# Fitting a helical minibinder to a peptidoglycan binding-like protein

A long, exposed helix poses a chemical problem: it offers no deep pocket, and its hydrophobic side chains lie among charged ones. A binder has to cover the former while accommodating the latter. Here the helix belongs to a peptidoglycan binding-like domain-containing protein from Candidatus Nealsonbacteria bacterium, and the binder has 88 residues in three helices. Every structure and binding outcome below is a prediction, with no measurement behind it.

Target: MTIEELKVKIAEISAFIAQLKAQIAQLLEKEVTEEIPANYRFTINLEYGQTNDDVRYLQIFLKAQGQEIYPEGIVSGWFGPLTKKAVIHFQEKYAQDILVPWELTAGTGFVGQTTRDKINEILGN

Starting binder: SEEEERYLEMAEDLEAIRLALDRVEKKLERLERAVDRGDDDEDAKRRFKRIKEEAVRDLRLLIRVVYKYVGKEPAIELARRMIEVVFN

Predicted complex (target, then binder):
């Protein structure tokens, strides 16, 4: 393979990947109608290691908060390391409401009462 | 609903694959710049081989997701396109 042939292959594979990313985006856009059930409220504590629908709804909520909160945006229903990191980012963004009542300065990654209260407030529920 | 749950499962897998493809695309962009600068040609060829292997792994995952959630025929078409573009 010559260096000129390498340049052509790089461009071809890059274009193919870009095309596939666009098709993935279309699939996600066309299939998404509702994510968190209407009137849903976070009423239980959520933490690392759990797998359930409440965690899935938490991940949908965190994804909606933007890339500063949950850049990976994975909605699996499993509370893993990326979900925990996103919860910490969220707690630190709203530290006055979530952390200060517990005399904390750093996010914990534990979705307890003050974290749930803030989430439910933002959802309007 | 069953339809909503199935969609959320598909979306989970597709988002993970999209992120993996983003990383491959960025590696290709960096490699392209290195080739344009006239950096070590043999190193560029080795990096390209590794990036291509990473891309194939991600594309095989995408084919499996398309097969599971979209259909057999779209998955076969994707596999054919991968072979045509990546292995030719």
């Amino acid at each position: 393979m010559t260096i000129e042939e390498l340049k052509v292959k790089i461009a071809e594979i890059s274009a193919f990947i870009a095309q596939l990313k666009a098709q993935i985006a279309q699939l996600l856009e066309k299939e998404v109608t509702e994510e968190i059930p209407a009137n849903y409220r976070f009423t239980i504590n959520l933490e690392y290691g759990q797998t359930n629908d409440d965690v899935r709804y938490l991940q949908i909520f965190l994804k909606a908060q933007g890339q500063e909160i949950y850049p990976e945006g994975i909605v699996s229903g499993w509370f893993g390391p990326l979900t925990k990191k996103a919860v910490i980012h969220f707690q630190e963004k709203y530290a006055q409401d979530i952390l200060v009542p517990w005399e904390l300065t750093a996010g914990t990654g534990f979705v307890g009462q003050t974290t749930r209260d803030k989430i439910n407030e933002i959802l309007g529920n | 609903s069953e339809e909503e749950e199935r969609y959320l499962e598909m979306a989970e897998d597709l988002e993970a694959i999209r992120l993996a493809l983003d990383r491959v695309e960025k590696k290709l962009e960096r490699l392209e710049r290195a080739v344009d600068r006239g950096d070590d040609d043999e190193d560029a060829k080795r990096r390209f081989k590794r990036i291509k292997e990473e891309a194939v792994r991600d594309l095989r995952l995408l084919i499996r997701v398309v097969y599971k959630y979209v259909g057999k025929e779209p998955a076969i078409e994707l596999a054919r396109r991968m072979i045509e573009v990546v292995f030719n």

Mutations are always in the binder. Each design is built from and compared with the template, the best sequence so far.

## Design 1: E12D/R18L/V24I/L78I

E12D/R18L/V24I/L78I leaves the modelled interaction about level. In binder helix 1, Leu18 keeps arginine's contact with target Ile24 and adds Lys21, while Asp12 only brushes target Tyr48 and Trp78. The new isoleucines keep their predecessors' partners, target Ile17 and Leu20. Binder Ala11 and Glu15 also reach target Trp78, without net benefit. The starting sequence remains the template.

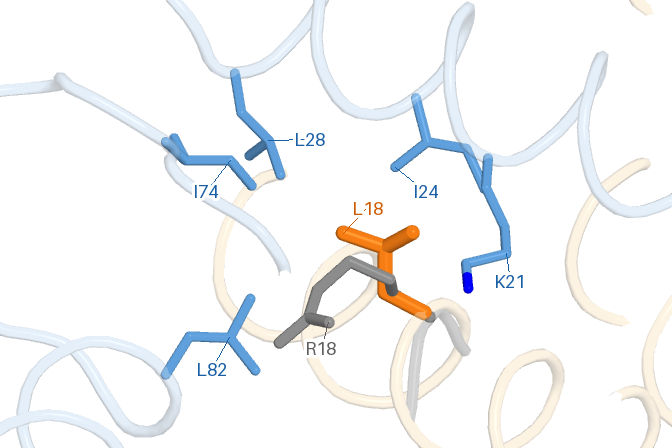
R18L near target Lys21 and Ile24, with the old binder overlaid on the new pose: old side chain gray, new one orange, target residues blue. These views use one predicted model apiece and draw its polar contacts as dashes; the text counts only contacts that most of the models share.

## Design 2: E12K

E12K gives a predicted gain. Glu12 only grazes target Ser76, whereas Lys12 lies against Trp78 in the same loop. A long, positively charged side chain plausibly suits the electron-rich indole ring. Binder Glu15 also meets Trp78 and hydrogen-bonds to the backbone of target Leu82, although design 1 gains these contacts without improving. This becomes the template.

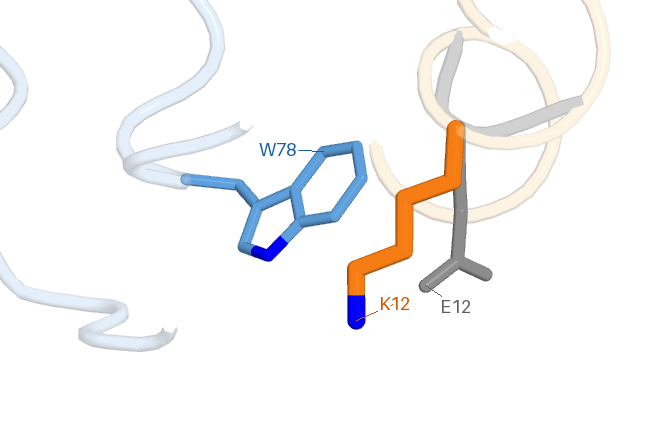
E12K beside target Trp78, with the old binder overlaid on the new pose.

## Design 3: Y7A/E15A/V24H/L31T

With Y7A/E15A/V24H/L31T, the modelled interaction gets much weaker. All four sites are in helix 1. Ala7 loses tyrosine's hydrogen bond to the backbone of target Leu28, and Ala15 gives up target Trp78 and Leu82. His24 scarcely reaches target Ile17, while Thr31 still meets Ile10. Lost hydrogen bonds and poorer hydrophobic cover may both contribute.

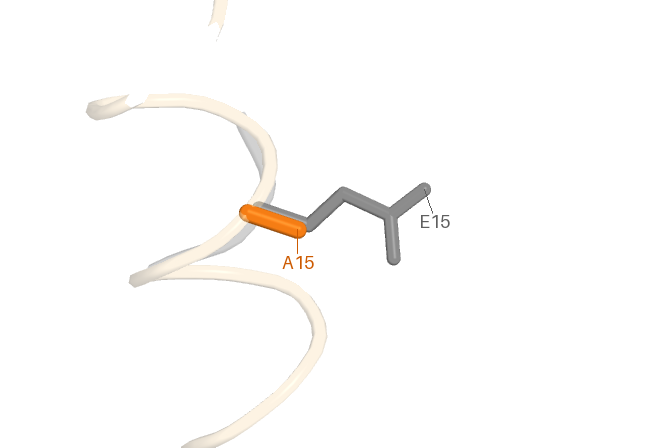
E15A, with the old binder overlaid on the new pose and no target residue close enough to draw.

## Design 4: L8F/A11L/E15A/R81F

L8F/A11L/E15A/R81F is disfavored by the calculation. Phe8 and Ala15 both lose target Trp78, the Leu82 hydrogen bond goes, and the larger Leu11 finds no firm partner. In helix 3, Phe81 keeps target Phe16 but cannot reproduce arginine's hydrogen bonds to Gln19 and Gln23. No single mutation can be blamed.

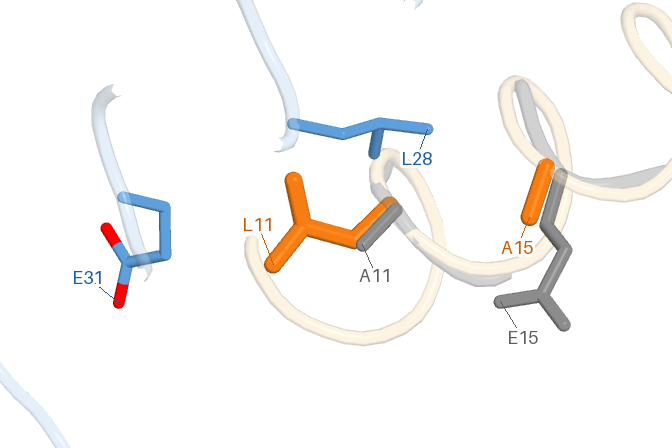
E15A and A11L with target Leu28 and Glu31, the old binder overlaid on the new pose.

## Design 5: I17P/D22N/V35M/R81Y

I17P/D22N/V35M/R81Y brings a large predicted loss. Met35 extends valine's contact with target Lys7 to Leu6 and Ile10. Asn22, however, trades a salt bridge with target Lys21 for hydrogen bonds to Lys21 and Glu72, and Tyr81 loses the target glutamines and most contact with Phe16. Binder Ile17 has little target contact to lose, but proline lacks a backbone NH and may distort helix 1.

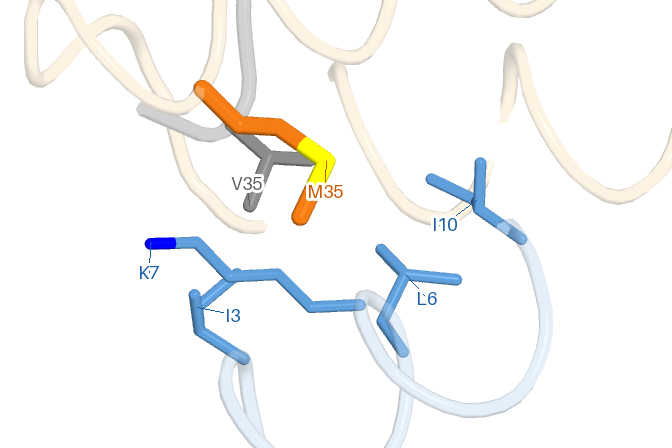
V35M among target Ile3, Leu6, Lys7 and Ile10.

## Design 6: L14H/E15L/A44P/V66I

L14H/E15L/A44P/V66I ranks far lower in the prediction. His14 puts a polar ring against target Ile24 and Leu28 and loses Leu27, while Leu15 holds none of glutamate's contacts. In helix 2, Pro44 reaches target Leu6 but may strain its own backbone, and Ile66 stays peripheral. These possible costs cannot be separated.

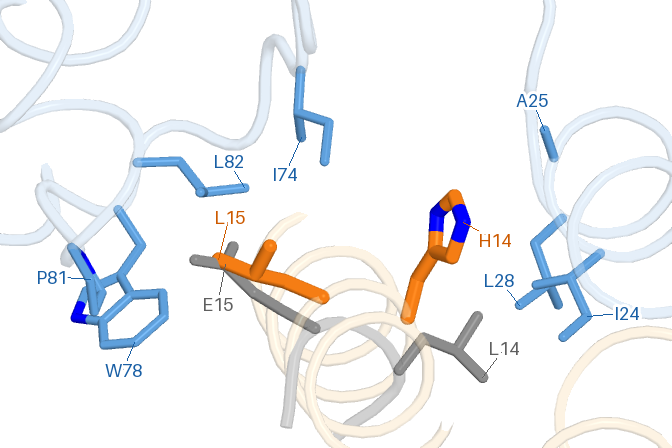
E15L and L14H near target Ile24, Leu28, Trp78 and Leu82.

## Design 7: D41E

D41E makes no appreciable difference to the calculation. Either acid in helix 2 rests against target Ile3, so the extra methylene seems to add little. Design 2 remains the template.

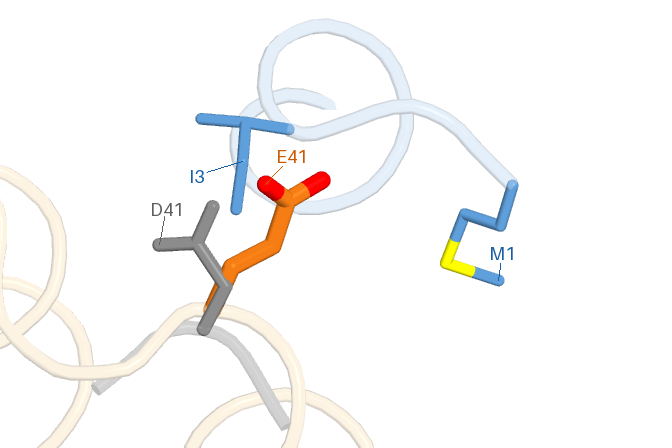
D41E beside target Met1 and Ile3.

## Design 8: R18L/L19I/D41E/V66L

R18L/L19I/D41E/V66L comes out ahead in the prediction. Arg18 forms a salt bridge with target Glu72 but sits close to the like-charged Lys21. Leu18 gives up both interactions and lies against Ile24 and the Lys21 side chain, plausibly a better match. Ile19 retains target Pro81 and Leu82, Glu41 retains Ile3, and Leu66 still only skims Leu27.

R18L also appears in design 1 without a gain, and D41E alone is neutral, so the credit stays with the combination. All four mutations enter the template.

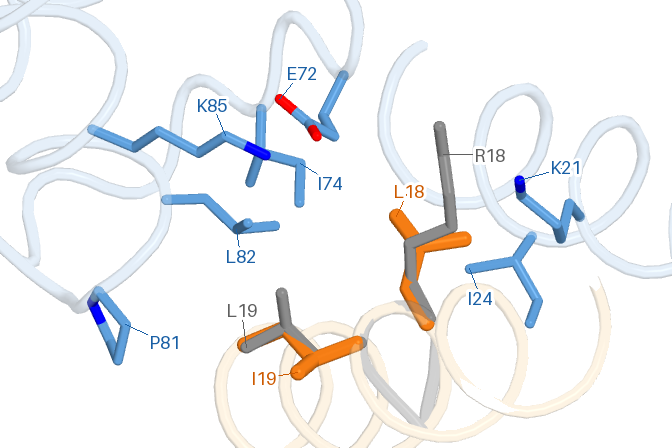
R18L and L19I near target Lys21, Ile24, Glu72, Pro81 and Leu82.

## Design 9: E15R

E15R weakens the modelled interaction. Arg15 contacts target Leu28 instead of Trp78 and Leu82, and binder Lys12 loses Trp78 too. Glutamate can accept a hydrogen bond from a backbone NH, which arginine's side chain cannot, and this may hold helix 1 in place.

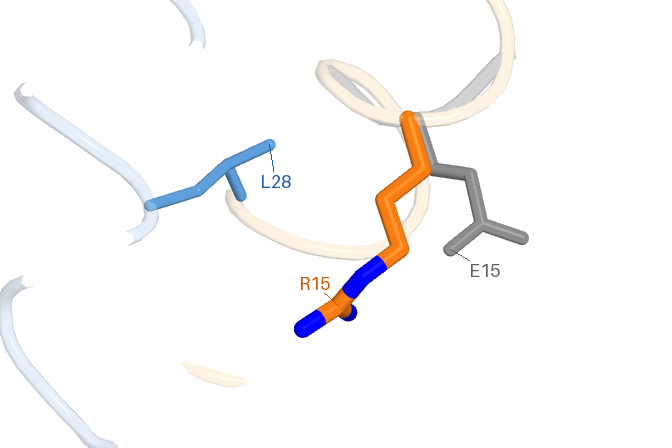
E15R with target Leu28, the old binder overlaid on the new pose.

## Design 10: E25D

E25D ranks about even in the prediction. The shorter acid in helix 1 preserves the salt bridge to target Lys21, suggesting some freedom in length. The template keeps Glu25.

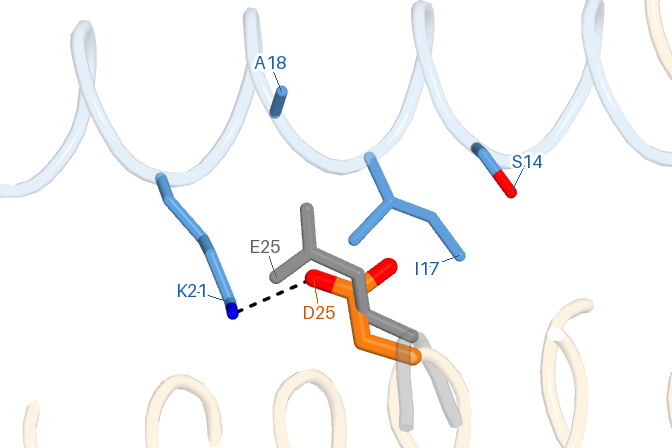
E25D near target Ser14, Ile17, Ala18 and Lys21.

## Design 11: L14M/L18Y/L78W/N88D

L14M/L18Y/L78W/N88D comes out behind in the prediction. Tyr18 adds target Glu72 and Leu82, and the new tryptophan in helix 3 adds Gln23. But Met14 loses target Leu27, and the terminal Asp88 loses a backbone hydrogen bond to target Lys9. Other binder residues slip off target Ile13 and Phe16, so the bulky rings may disturb the wider fit.

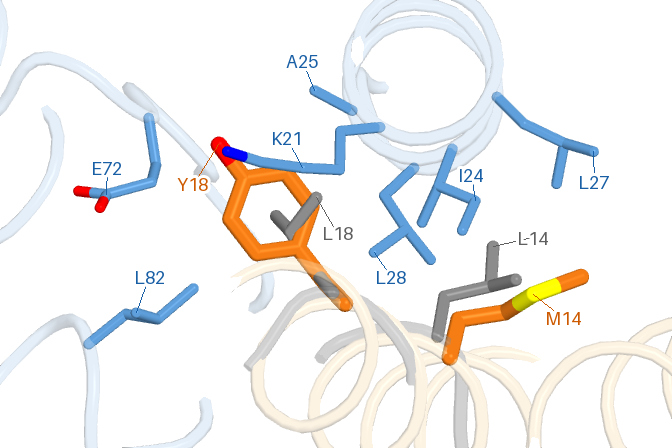
L18Y and L14M near target Lys21, Ile24, Leu27, Glu72 and Leu82.

## Design 12: E15M

E15M produces a predicted loss. Like arginine, methionine turns to target Leu28 and gives up Trp78 and the Leu82 hydrogen bond. Binder Ile19 also loses Leu82. Since an uncharged replacement falls behind too, the loss of the carboxylate is the likelier common cause.

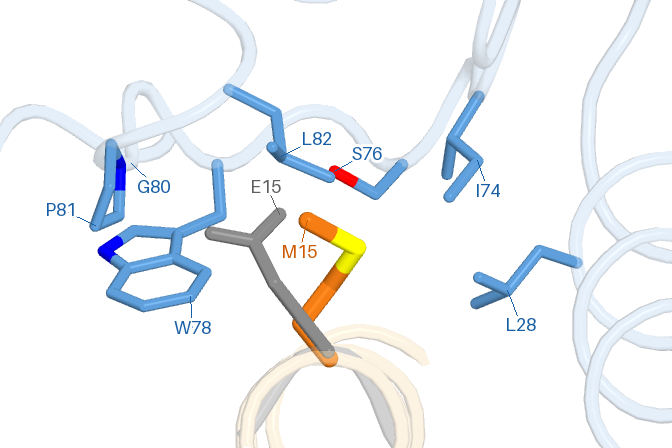
E15M with target Leu28, Trp78 and Leu82.

## Design 13: E41L

E41L leaves the predicted binding essentially unchanged. Leucine meets target Ile3 just as both acids do, so this end of the interface seems to offer little reward for hydrophobicity. Glu41 stays.

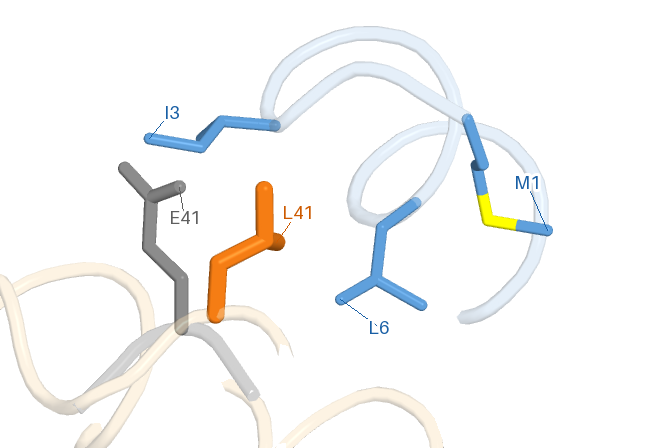
E41L near target Met1, Ile3 and Leu6.

## Design 14: Y7R

Y7R is disfavored in the model. Tyrosine contacts target Leu28 and Ser76 and hydrogen-bonds to the Leu28 backbone, whereas arginine merely grazes Glu31. A rigid ring with a hydroxyl seems better suited to the end of the target helix than a flexible cation, consistent with the loss of these contacts in design 3.

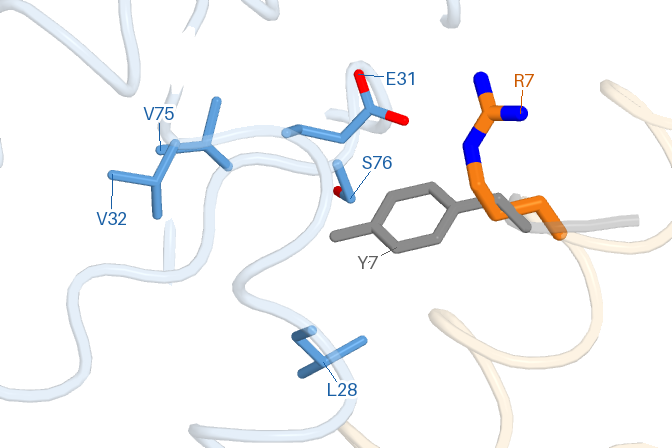
Y7R near target Leu28, Glu31 and Ser76.

## Design 15: F48V

F48V has no clear effect on the modelled interaction. The smaller side chain in helix 2 keeps target Leu6 and Ile10 but loses Lys9 and Ile13. The contacts do not explain why this costs so little. Phe48 is retained.

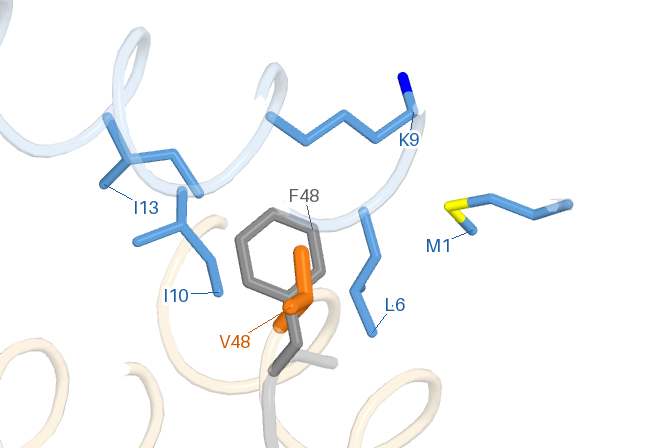
F48V among target Leu6, Lys9, Ile10 and Ile13.

## Design 16: K12E

K12E ranks lower in the calculation. Glu12 still touches target Trp78, so proximity alone does not account for lysine's advantage. Binder Tyr7, Leu8 and Ile19 lose target Ser76, Thr51 and Pro81, respectively. Together with design 2, this reversal suggests that positive charge helps seat this part of helix 1.

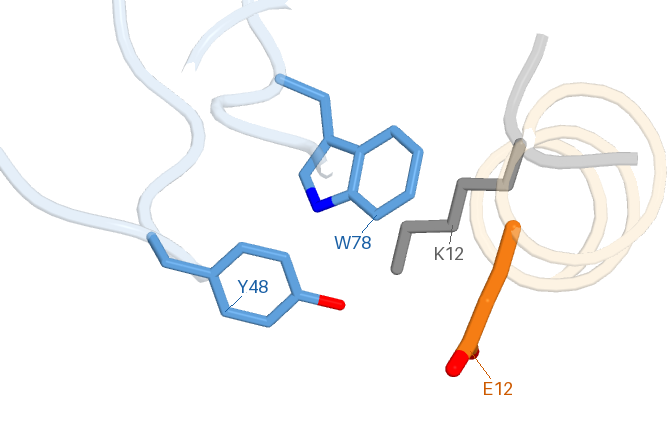
K12E near target Tyr48 and Trp78, with the old binder overlaid on the new pose.

## The final design

Design 8 is the best overall, carrying E12K/R18L/L19I/D41E/V66L. It ranks far above the start in the prediction, and its interface is modelled with confidence.

Final binder: SEEEERYLEMAKDLEAILIALDRVEKKLERLERAVDRGDDEEDAKRRFKRIKEEAVRDLRLLIRVLYKYVGKEPAIELARRMIEVVFN

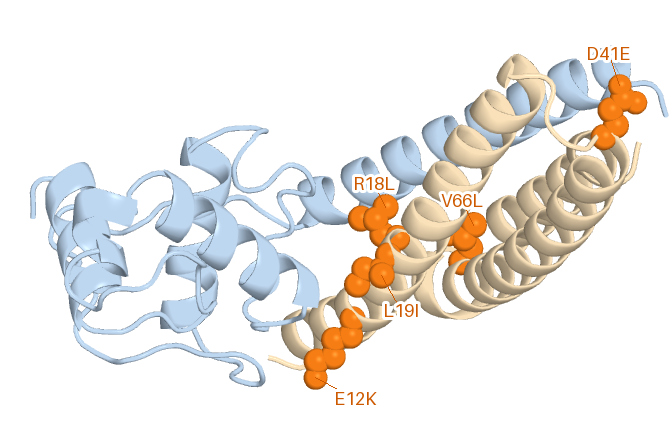
The final complex, with the target pale blue, the binder pale orange and side chains that differ from the start as orange spheres.

## What the predictions favor against this target

The favored binder covers the target's long helix with nonpolar side chains. Binder Leu14 and Leu18 meet target Ile24, Val24 meets Ile17, Leu28 and Leu31 meet Ile10, and Leu59 and Val85 meet Phe16. Acids at binder positions 22, 25 and 36 pair with target Lys21 and Lys7.

The clearest preferences lie early in helix 1, which also reaches the target's Trp78 loop. The predictions favor tyrosine at position 7 for the target Leu28 backbone, lysine at 12 beside Trp78, and glutamate at 15 for the Leu82 backbone. Position 41 tolerates an acid or leucine, 25 either acid, and 48 valine.

The calculations argue against arginine at 7, glutamate at 12 and every replacement tried at 15. Helical prolines, substitutes for Leu14 and aromatics at 81 also look unfavorable, though they appear only alongside other mutations.